Fitting a helical minibinder to a DUF86 domain-containing protein

The site on this DUF86 domain-containing protein posed a problem of mixed chemistry. Aromatic and aliphatic side chains lay among acidic and basic ones, so a binder had to cover greasy surface without leaving charges buried and unpaired.

The target sequence was: MTSPRERRSAREYLADMREAVHAARSFTTGVTFDEFRKNREKQYAVTHALEVIGEAAKQVPASVRDEYPDIPWRDIIGMRDRLIHGYFSINIERLWNTVRDDLPGLEERLGKK

The starting binder, a 69-residue miniprotein facing the site with two helices, was: MSDEEKKEALKRAKEALEKAEEKLDKAEEEAEKSEEKDPELEKKVDAAAEEAFKAMVNVGKVYHFIQNN

Backbone model:
Amino acid sequence: MTSPRERRSAREYLADMREAVHAARSFTTGVTFDEFRKNREKQYAVTHALEVIGEAAKQVPASVRDEYPDIPWRDIIGMRDRLIHGYFSINIERLWNTVRDDLPGLEERLGKK
Amino acid sequence: MSDEEKKEALKRAKEALEKAEEKLDKAEEEAEKSEEKDPELEKKVDAAAEEAFKAMVNVGKVYHFIQNN
Repeated sequence: MTSPRERRSAREYLADMREAVHAARSFTTGVTFDEFRKNREKQYAVTHALEVIGEAAKQVPASVRDEYPDIPWRDIIGMRDRLIHGYFSINIERLWNTVRDDLPGLEERLGKK
Repeated sequence: MSDEEKKEALKRAKEALEKAEEKLDKAEEEAEKSEEKDPELEKKVDAAAEEAFKAMVNVGKVYHFIQNN
């Protein structure tokens, strides 16, 4: 059961996800993988955005997640943990592929209100 | 925020990351010198790694803020 207060909070978390997805995509717009690989600040910024996405997704109640069945919630939440476990050698290609391959669909799904 | 203020904010975040990484390297060296696993040294490594991760994320947060302001 999702209370009105919980639904208002969920909308805030969904908005956080949308903003973070947009931000992550912006750091790779007009950028080749080779350029991204050489830019640690952008890599760190993308990592921060992915963390925000994962943390916000954890906060969205299951009943609200059910309203977005096309969003792969388990994969999104697990993404942050996979990045953290690899701190000593962040997989730059995985960061890039996540942003380029996965985030466009996520942004579209979140933007459908 | 001026260009000088932006450069200084990013510099401070990067310096914090470097310090956290130095603590992590030191903790890892201590843990590897032990002939037997020491739970306290392993906890120290884990704490230093978490601190380094948080510092890295903060560099990313500052960089993003600067690009938008």

All structures and binding outcomes here were predicted by computation, and none was measured. Each design edited the best binder so far, called the parent sequence, and was compared with it.

Design 1. The binder was changed by E21V, L24I and A52W. E21 had hydrogen-bonded to target Y87, L24 had rested on target Y87 and F88, and A52 on Y87. What followed for predicted binding was severe impairment. No reliable complex emerged. Losing a hydrogen bond or crowding Y87 with tryptophan could have been responsible, but the edits were not separated.

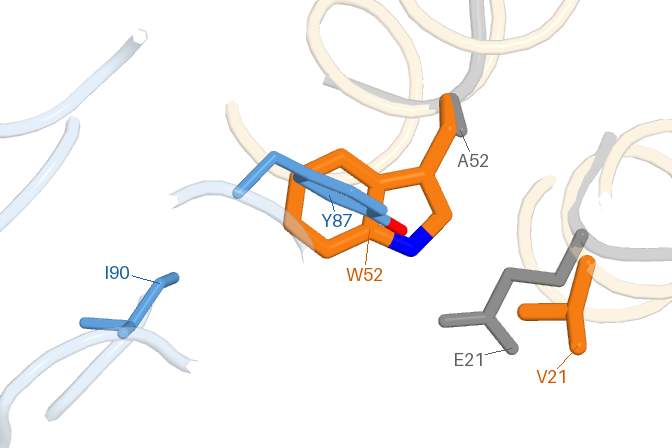
A52W and E21V laid onto the parent pose near target Y87 and I90, with old side chains gray, new ones orange and target residues blue. Throughout, dashed lines are the polar contacts of just the one model drawn; the text goes by what most predictions agree on, which may be fewer bonds.

Design 2. The edits were M56K, V57M and Q67K. M56 had touched target Y44, Y87 and I90, V57 had touched target H48, and Q67 had no stable partner. The predicted binding verdict was favorable, and all three were carried forward. M57 spanned target Y44, T47 and H48, K67 lay against target F27, and K56 kept Y44. Binder F53 gained target I90, while binder L24, A52 and F53 left target Y87. Longer side chains at 57 and 67 plausibly covered more surface, though no edit could be credited alone.

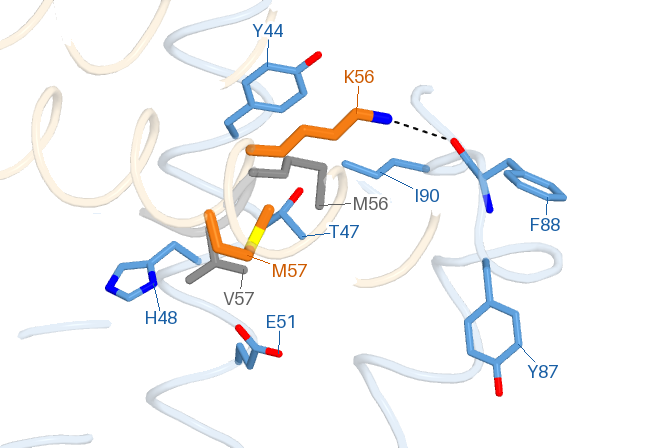
V57M and M56K with target Y44, T47, H48, Y87 and I90.

Design 3. The change was E50G, at a second-helix glutamate with no consistent target contact. The binder's modelled hold became far looser, with no dependable placement on the target. Contacts did not explain this, but glycine's flexible backbone may have destabilized the helix.

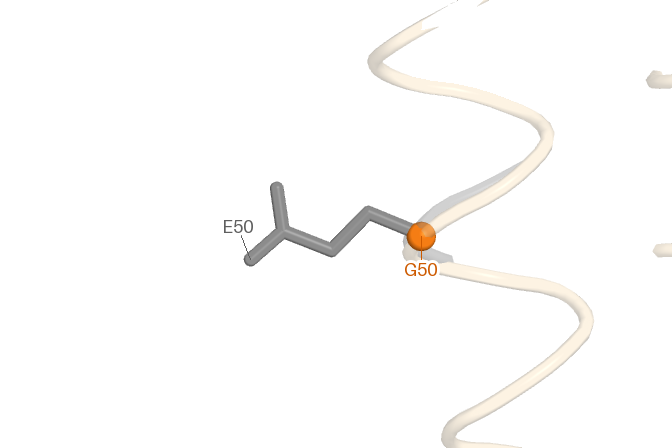
E50G laid onto the parent pose, with no target residue close enough to draw.

Design 4. E21Y replaced a glutamate that by now formed a salt bridge with target R40. The binder was predicted to bind much less readily, and its position became uncertain. Tyrosine is bulkier and neutral, so the likely cost was the lost charge pair.

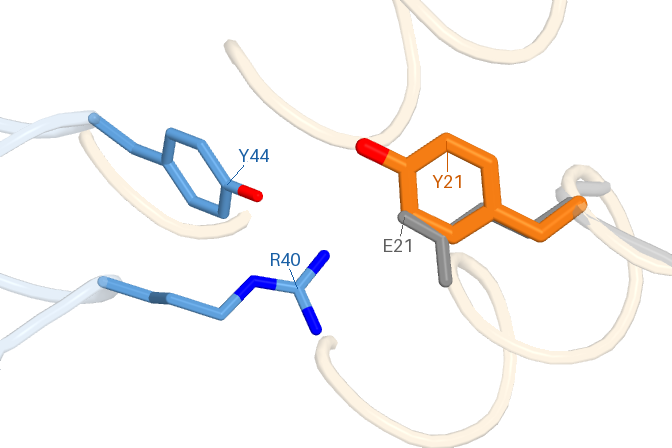
E21Y laid onto the parent pose beside target R40 and Y44.

Design 5. V45R and F53K were made together. V45 had no regular target contact, whereas F53 had nestled against target R80, I84 and I90. Computed binding was badly impaired, and no trustworthy arrangement was found. A lysine between two isoleucines and an arginine seemed a poor chemical match, although V45R may have contributed.

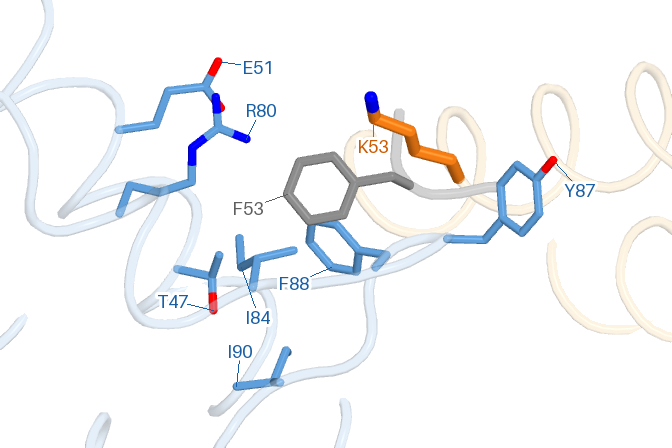
F53K with target R80, I84, Y87, F88 and I90.

Design 6. F53Y added a hydroxyl to that same ring against target R80, I84 and I90. The computed verdict was strongly favorable, and the edit joined the parent sequence. Y53 hydrogen-bonded to target R80 and packed against I84, F88 and I90. Farther along the helix, binder H64 and N68 both gained hydrogen bonds to target E19. Tyrosine probably suited a greasy patch with a polar rim, and may have seated the whole helix better.

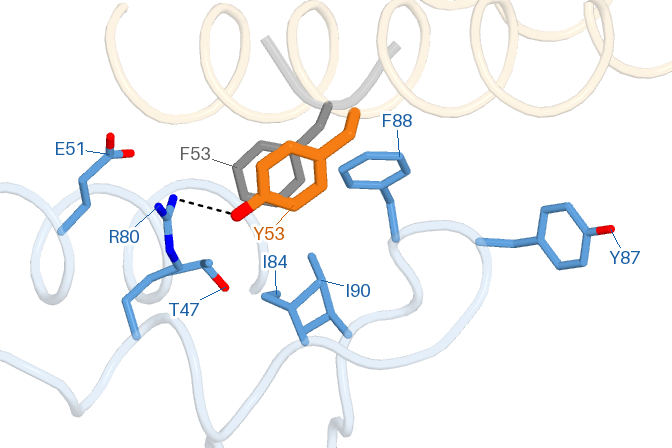
F53Y with target R80, I84, Y87, F88 and I90.

Design 7. The changes were K14M and E28F. K14 had packed and formed a salt bridge with target E41, while E28 no longer had a steady partner. The predicted hold was tighter, and both edits were kept. F28 settled against target Y87. M14 only grazed target E41, but binder L10 and V59 now packed against it. The new aromatic contact may have outweighed the lost salt bridge, though neither edit was tried alone.

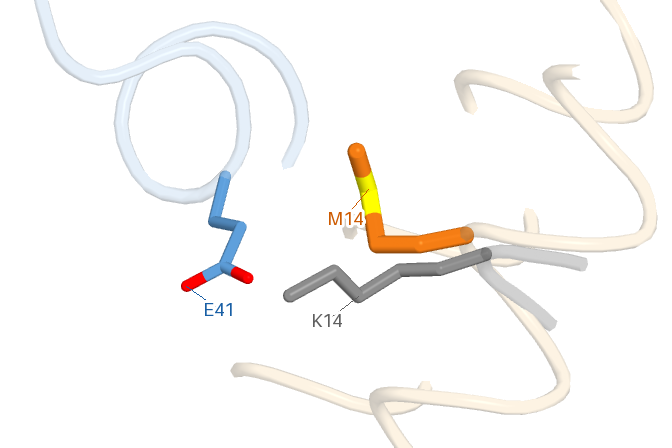
K14M beside target E41.

Design 8. H64N replaced a histidine that had hydrogen-bonded to target E19 and lain against A23 and F27. The binder was expected to bind far less readily. N64 only brushed target F27, the binder shifted, and two distant contacts disappeared: binder L10 with target E41, and binder E42's hydrogen bond to target Y87. Histidine apparently supplied ring packing and a hydrogen bond together, which the smaller amide could not reproduce.

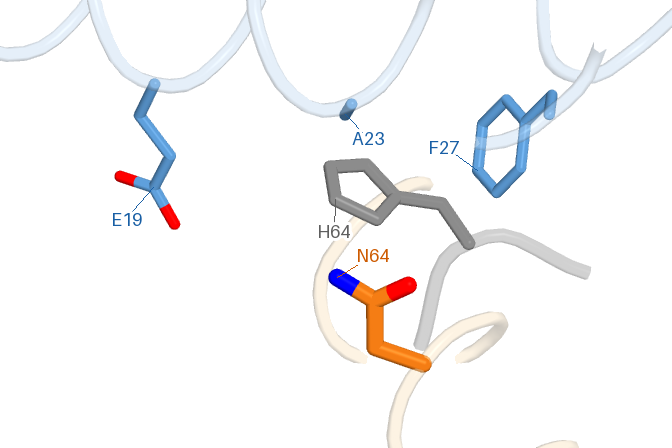
H64N with target E19, A23 and F27.

Design 9. The binder received M14Y, M57I and G60S. M14 had skimmed target E41, M57 had covered target Y44, T47 and H48, and G60 had lightly touched target Y44 and A45. A large impairment of binding was predicted, without a credible complex. Branched isoleucine may have lacked methionine's reach, or serine may have crowded a close approach, and M14Y could not be excluded.

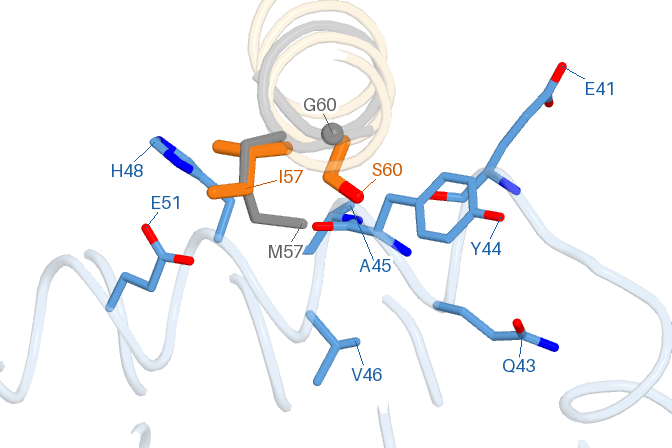
M57I and G60S laid onto the parent pose near target Y44, A45 and H48.

Design 10. D25S, E50G and Y63V came together. D25 had no lasting target contact, and E50 now rested on target F88. Y63 had packed against target F27, E41, K42 and A45 and hydrogen-bonded to K42. The modelled verdict was strongly unfavorable, with the binder's placement unresolved. E50G had already been damaging alone, so little could be inferred about the other two.

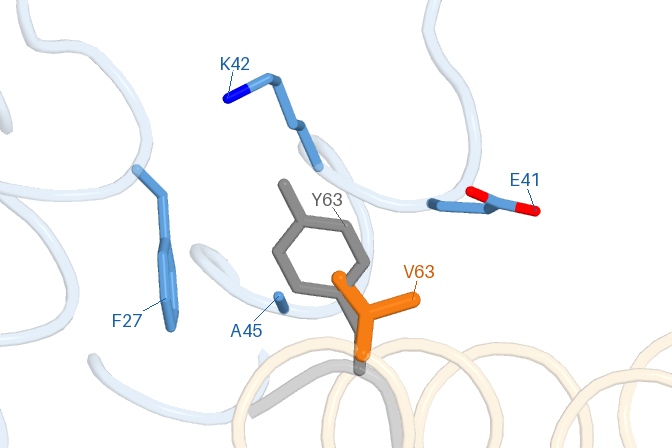
Y63V laid onto the parent pose with target F27, E41, K42 and A45.

Design 11. The changes were L17R, V45A and K67R, at residues that had contacted target Y44, Y87 and F27, respectively. The expected hold was much looser, and no firm pose resulted. Arginine at 17 would have brought positive charge near target R40, and alanine would have offered Y87 less surface, but the cause remained open.

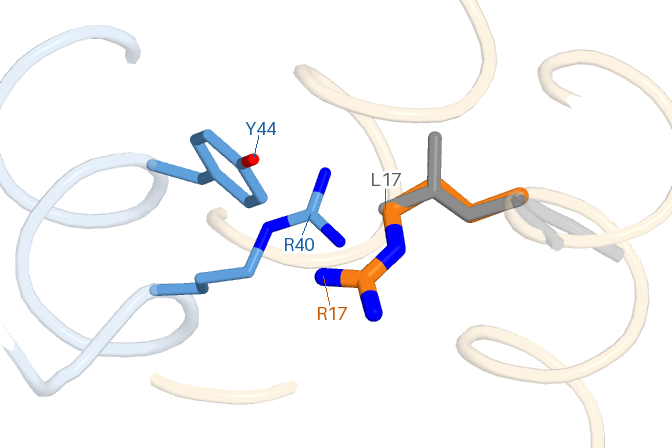
L17R laid onto the parent pose beside target R40 and Y44.

Design 12. E50G and Y63V were paired without D25S, replacing the glutamate on target F88 and the tyrosine among target F27, E41, K42 and A45. The binder was again predicted to bind far less readily, with no convincing fit. D25S was therefore not needed for the loss.

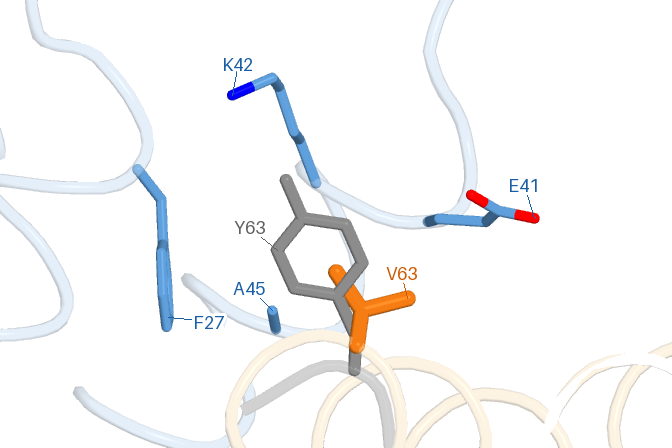
Y63V from the paired edits, laid onto the parent pose with target F27, E41, K42 and A45.

Design 13. Y63V was made alone, removing the ring that had touched those four target residues and hydrogen-bonded to K42. What followed in the prediction was heavy impairment and no reliable complex. This edit was sufficient by itself, presumably because valine could neither span that surface nor offer a hydroxyl.

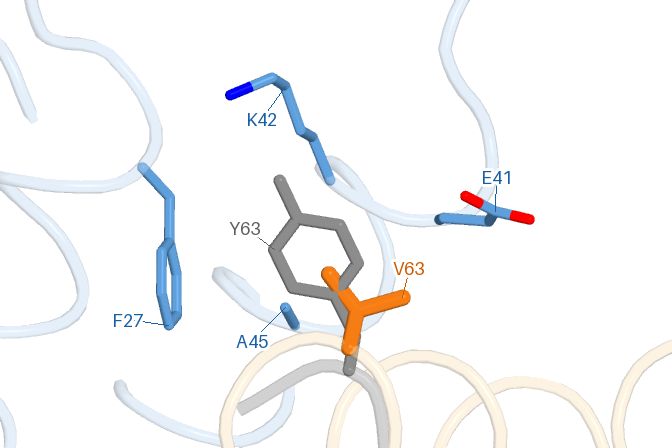
The single edit Y63V laid onto the parent pose with target F27, E41, K42 and A45.

Design 14. The edits were E50G and H64L. E50 had touched target F88, and H64 had engaged target E19, A23 and F27. The predicted verdict was very unfavorable, and the binder found no assured position. Leucine could not hydrogen-bond to E19, but the accompanying glycine obscured its effect.

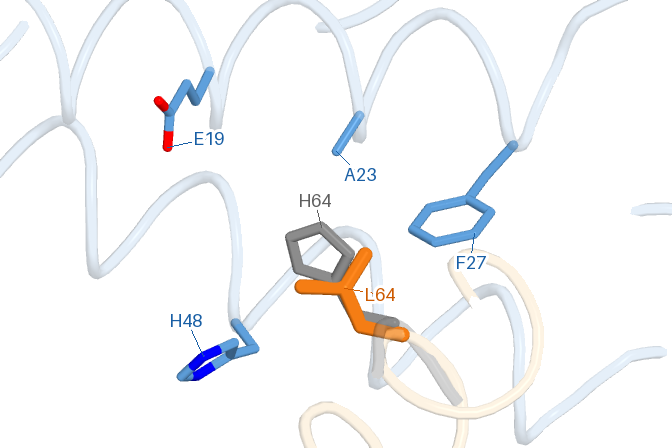
H64L with target E19, A23, F27 and H48.

Design 15. E21Y was tried on the current parent sequence, where E21 still paired with target R40. The computed hold was far looser, again without a dependable pose. The edits adopted since design 4 had apparently not made that salt bridge dispensable.

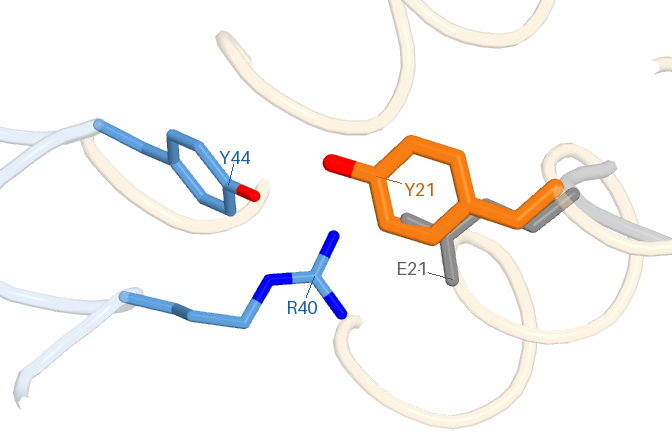
E21Y laid onto the current parent pose beside target R40 and Y44.

Design 16. F28G and A49D altered two residues that had both packed against target Y87. The binder was predicted to bind much less readily. G28 made no stable contact, D49 lay against target Y87 and F88, and binder E42 lost its hydrogen bond to Y87. Binder K56 no longer sat near the like-charged target R40, but any relief was insufficient. Removing a ring and pressing a carboxylate against aromatic surface could each have hurt.

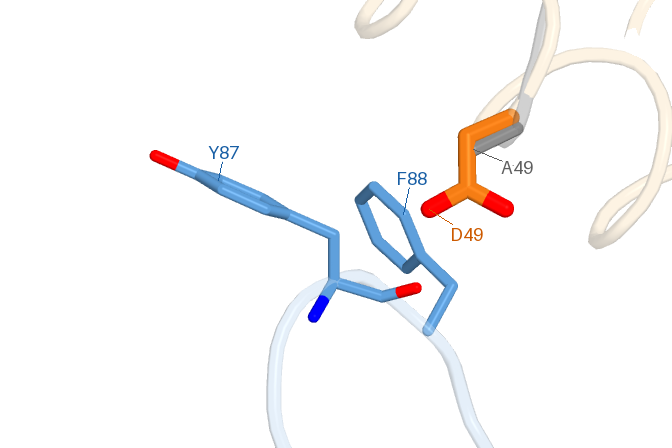
A49D with target Y87 and F88.

Design 17. The binder was changed by L10Y, E50V and V59N. L10 had touched target E41, E50 target F88, and V59 target E41 and Y44. Modelled binding was greatly impaired, and no clear placement emerged. Valine, like glycine, favors helices less than glutamate does, and asparagine made a nonpolar contact polar, but no edit was isolated.

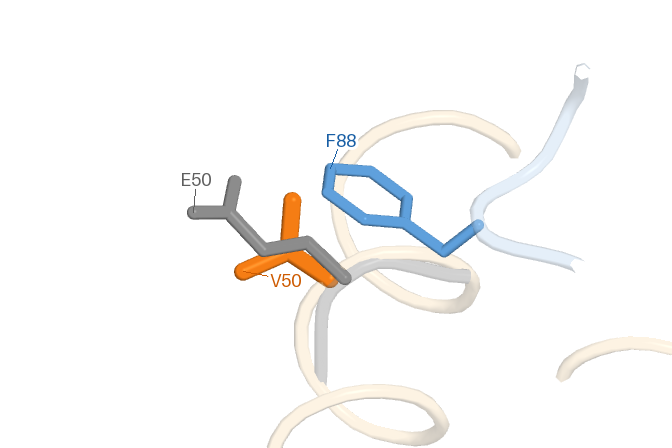
E50V laid onto the parent pose beside target F88.

Design 7 was the best overall, with a confidently modelled interface and predicted binding far better than at the start. It carried K14M, E28F, F53Y, M56K, V57M and Q67K: MSDEEKKEALKRAMEALEKAEEKLDKAFEEAEKSEEKDPELEKKVDAAAEEAYKAKMNVGKVYHFIKNN

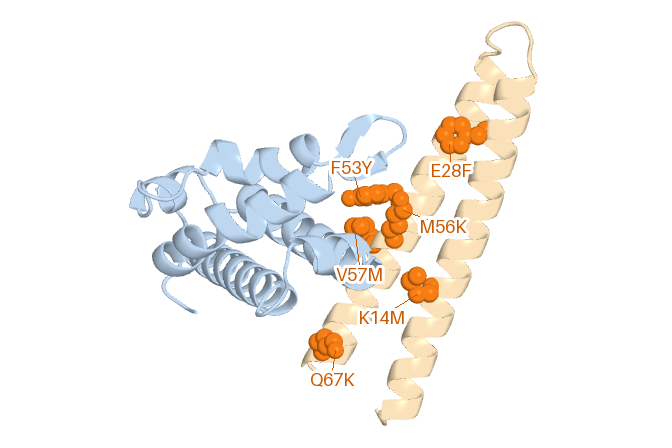
The final complex, with the target pale blue, the binder pale orange and side chains that differ from the start as orange spheres.

The predictions favored a binder that combined ring packing with well-placed polar groups. Single edits supported tyrosine at binder 53 against target I84, F88 and I90, although its hydrogen bond to R80 was not seen in the final model. They also supported tyrosine at 63 against target F27, E41, K42 and A45, histidine at 64 against target E19, A23 and F27, and glutamate at 21 opposite target R40.

With evidence only from combined edits, the predictions also favored nonpolar cover for target Y87 from binder F28, V45 and A49, and for target Y44 from binder L17, M57 and V59, with the long K67 reaching target F27. Binder K56 was retained despite lying near target R40, so its charge was not shown to help. The changes to avoid were smaller side chains at 63 or 64, loss of the acid at 21, glycine at 50 within the helix and, less certainly, new charges against the target's hydrophobic patch from I84 to I90.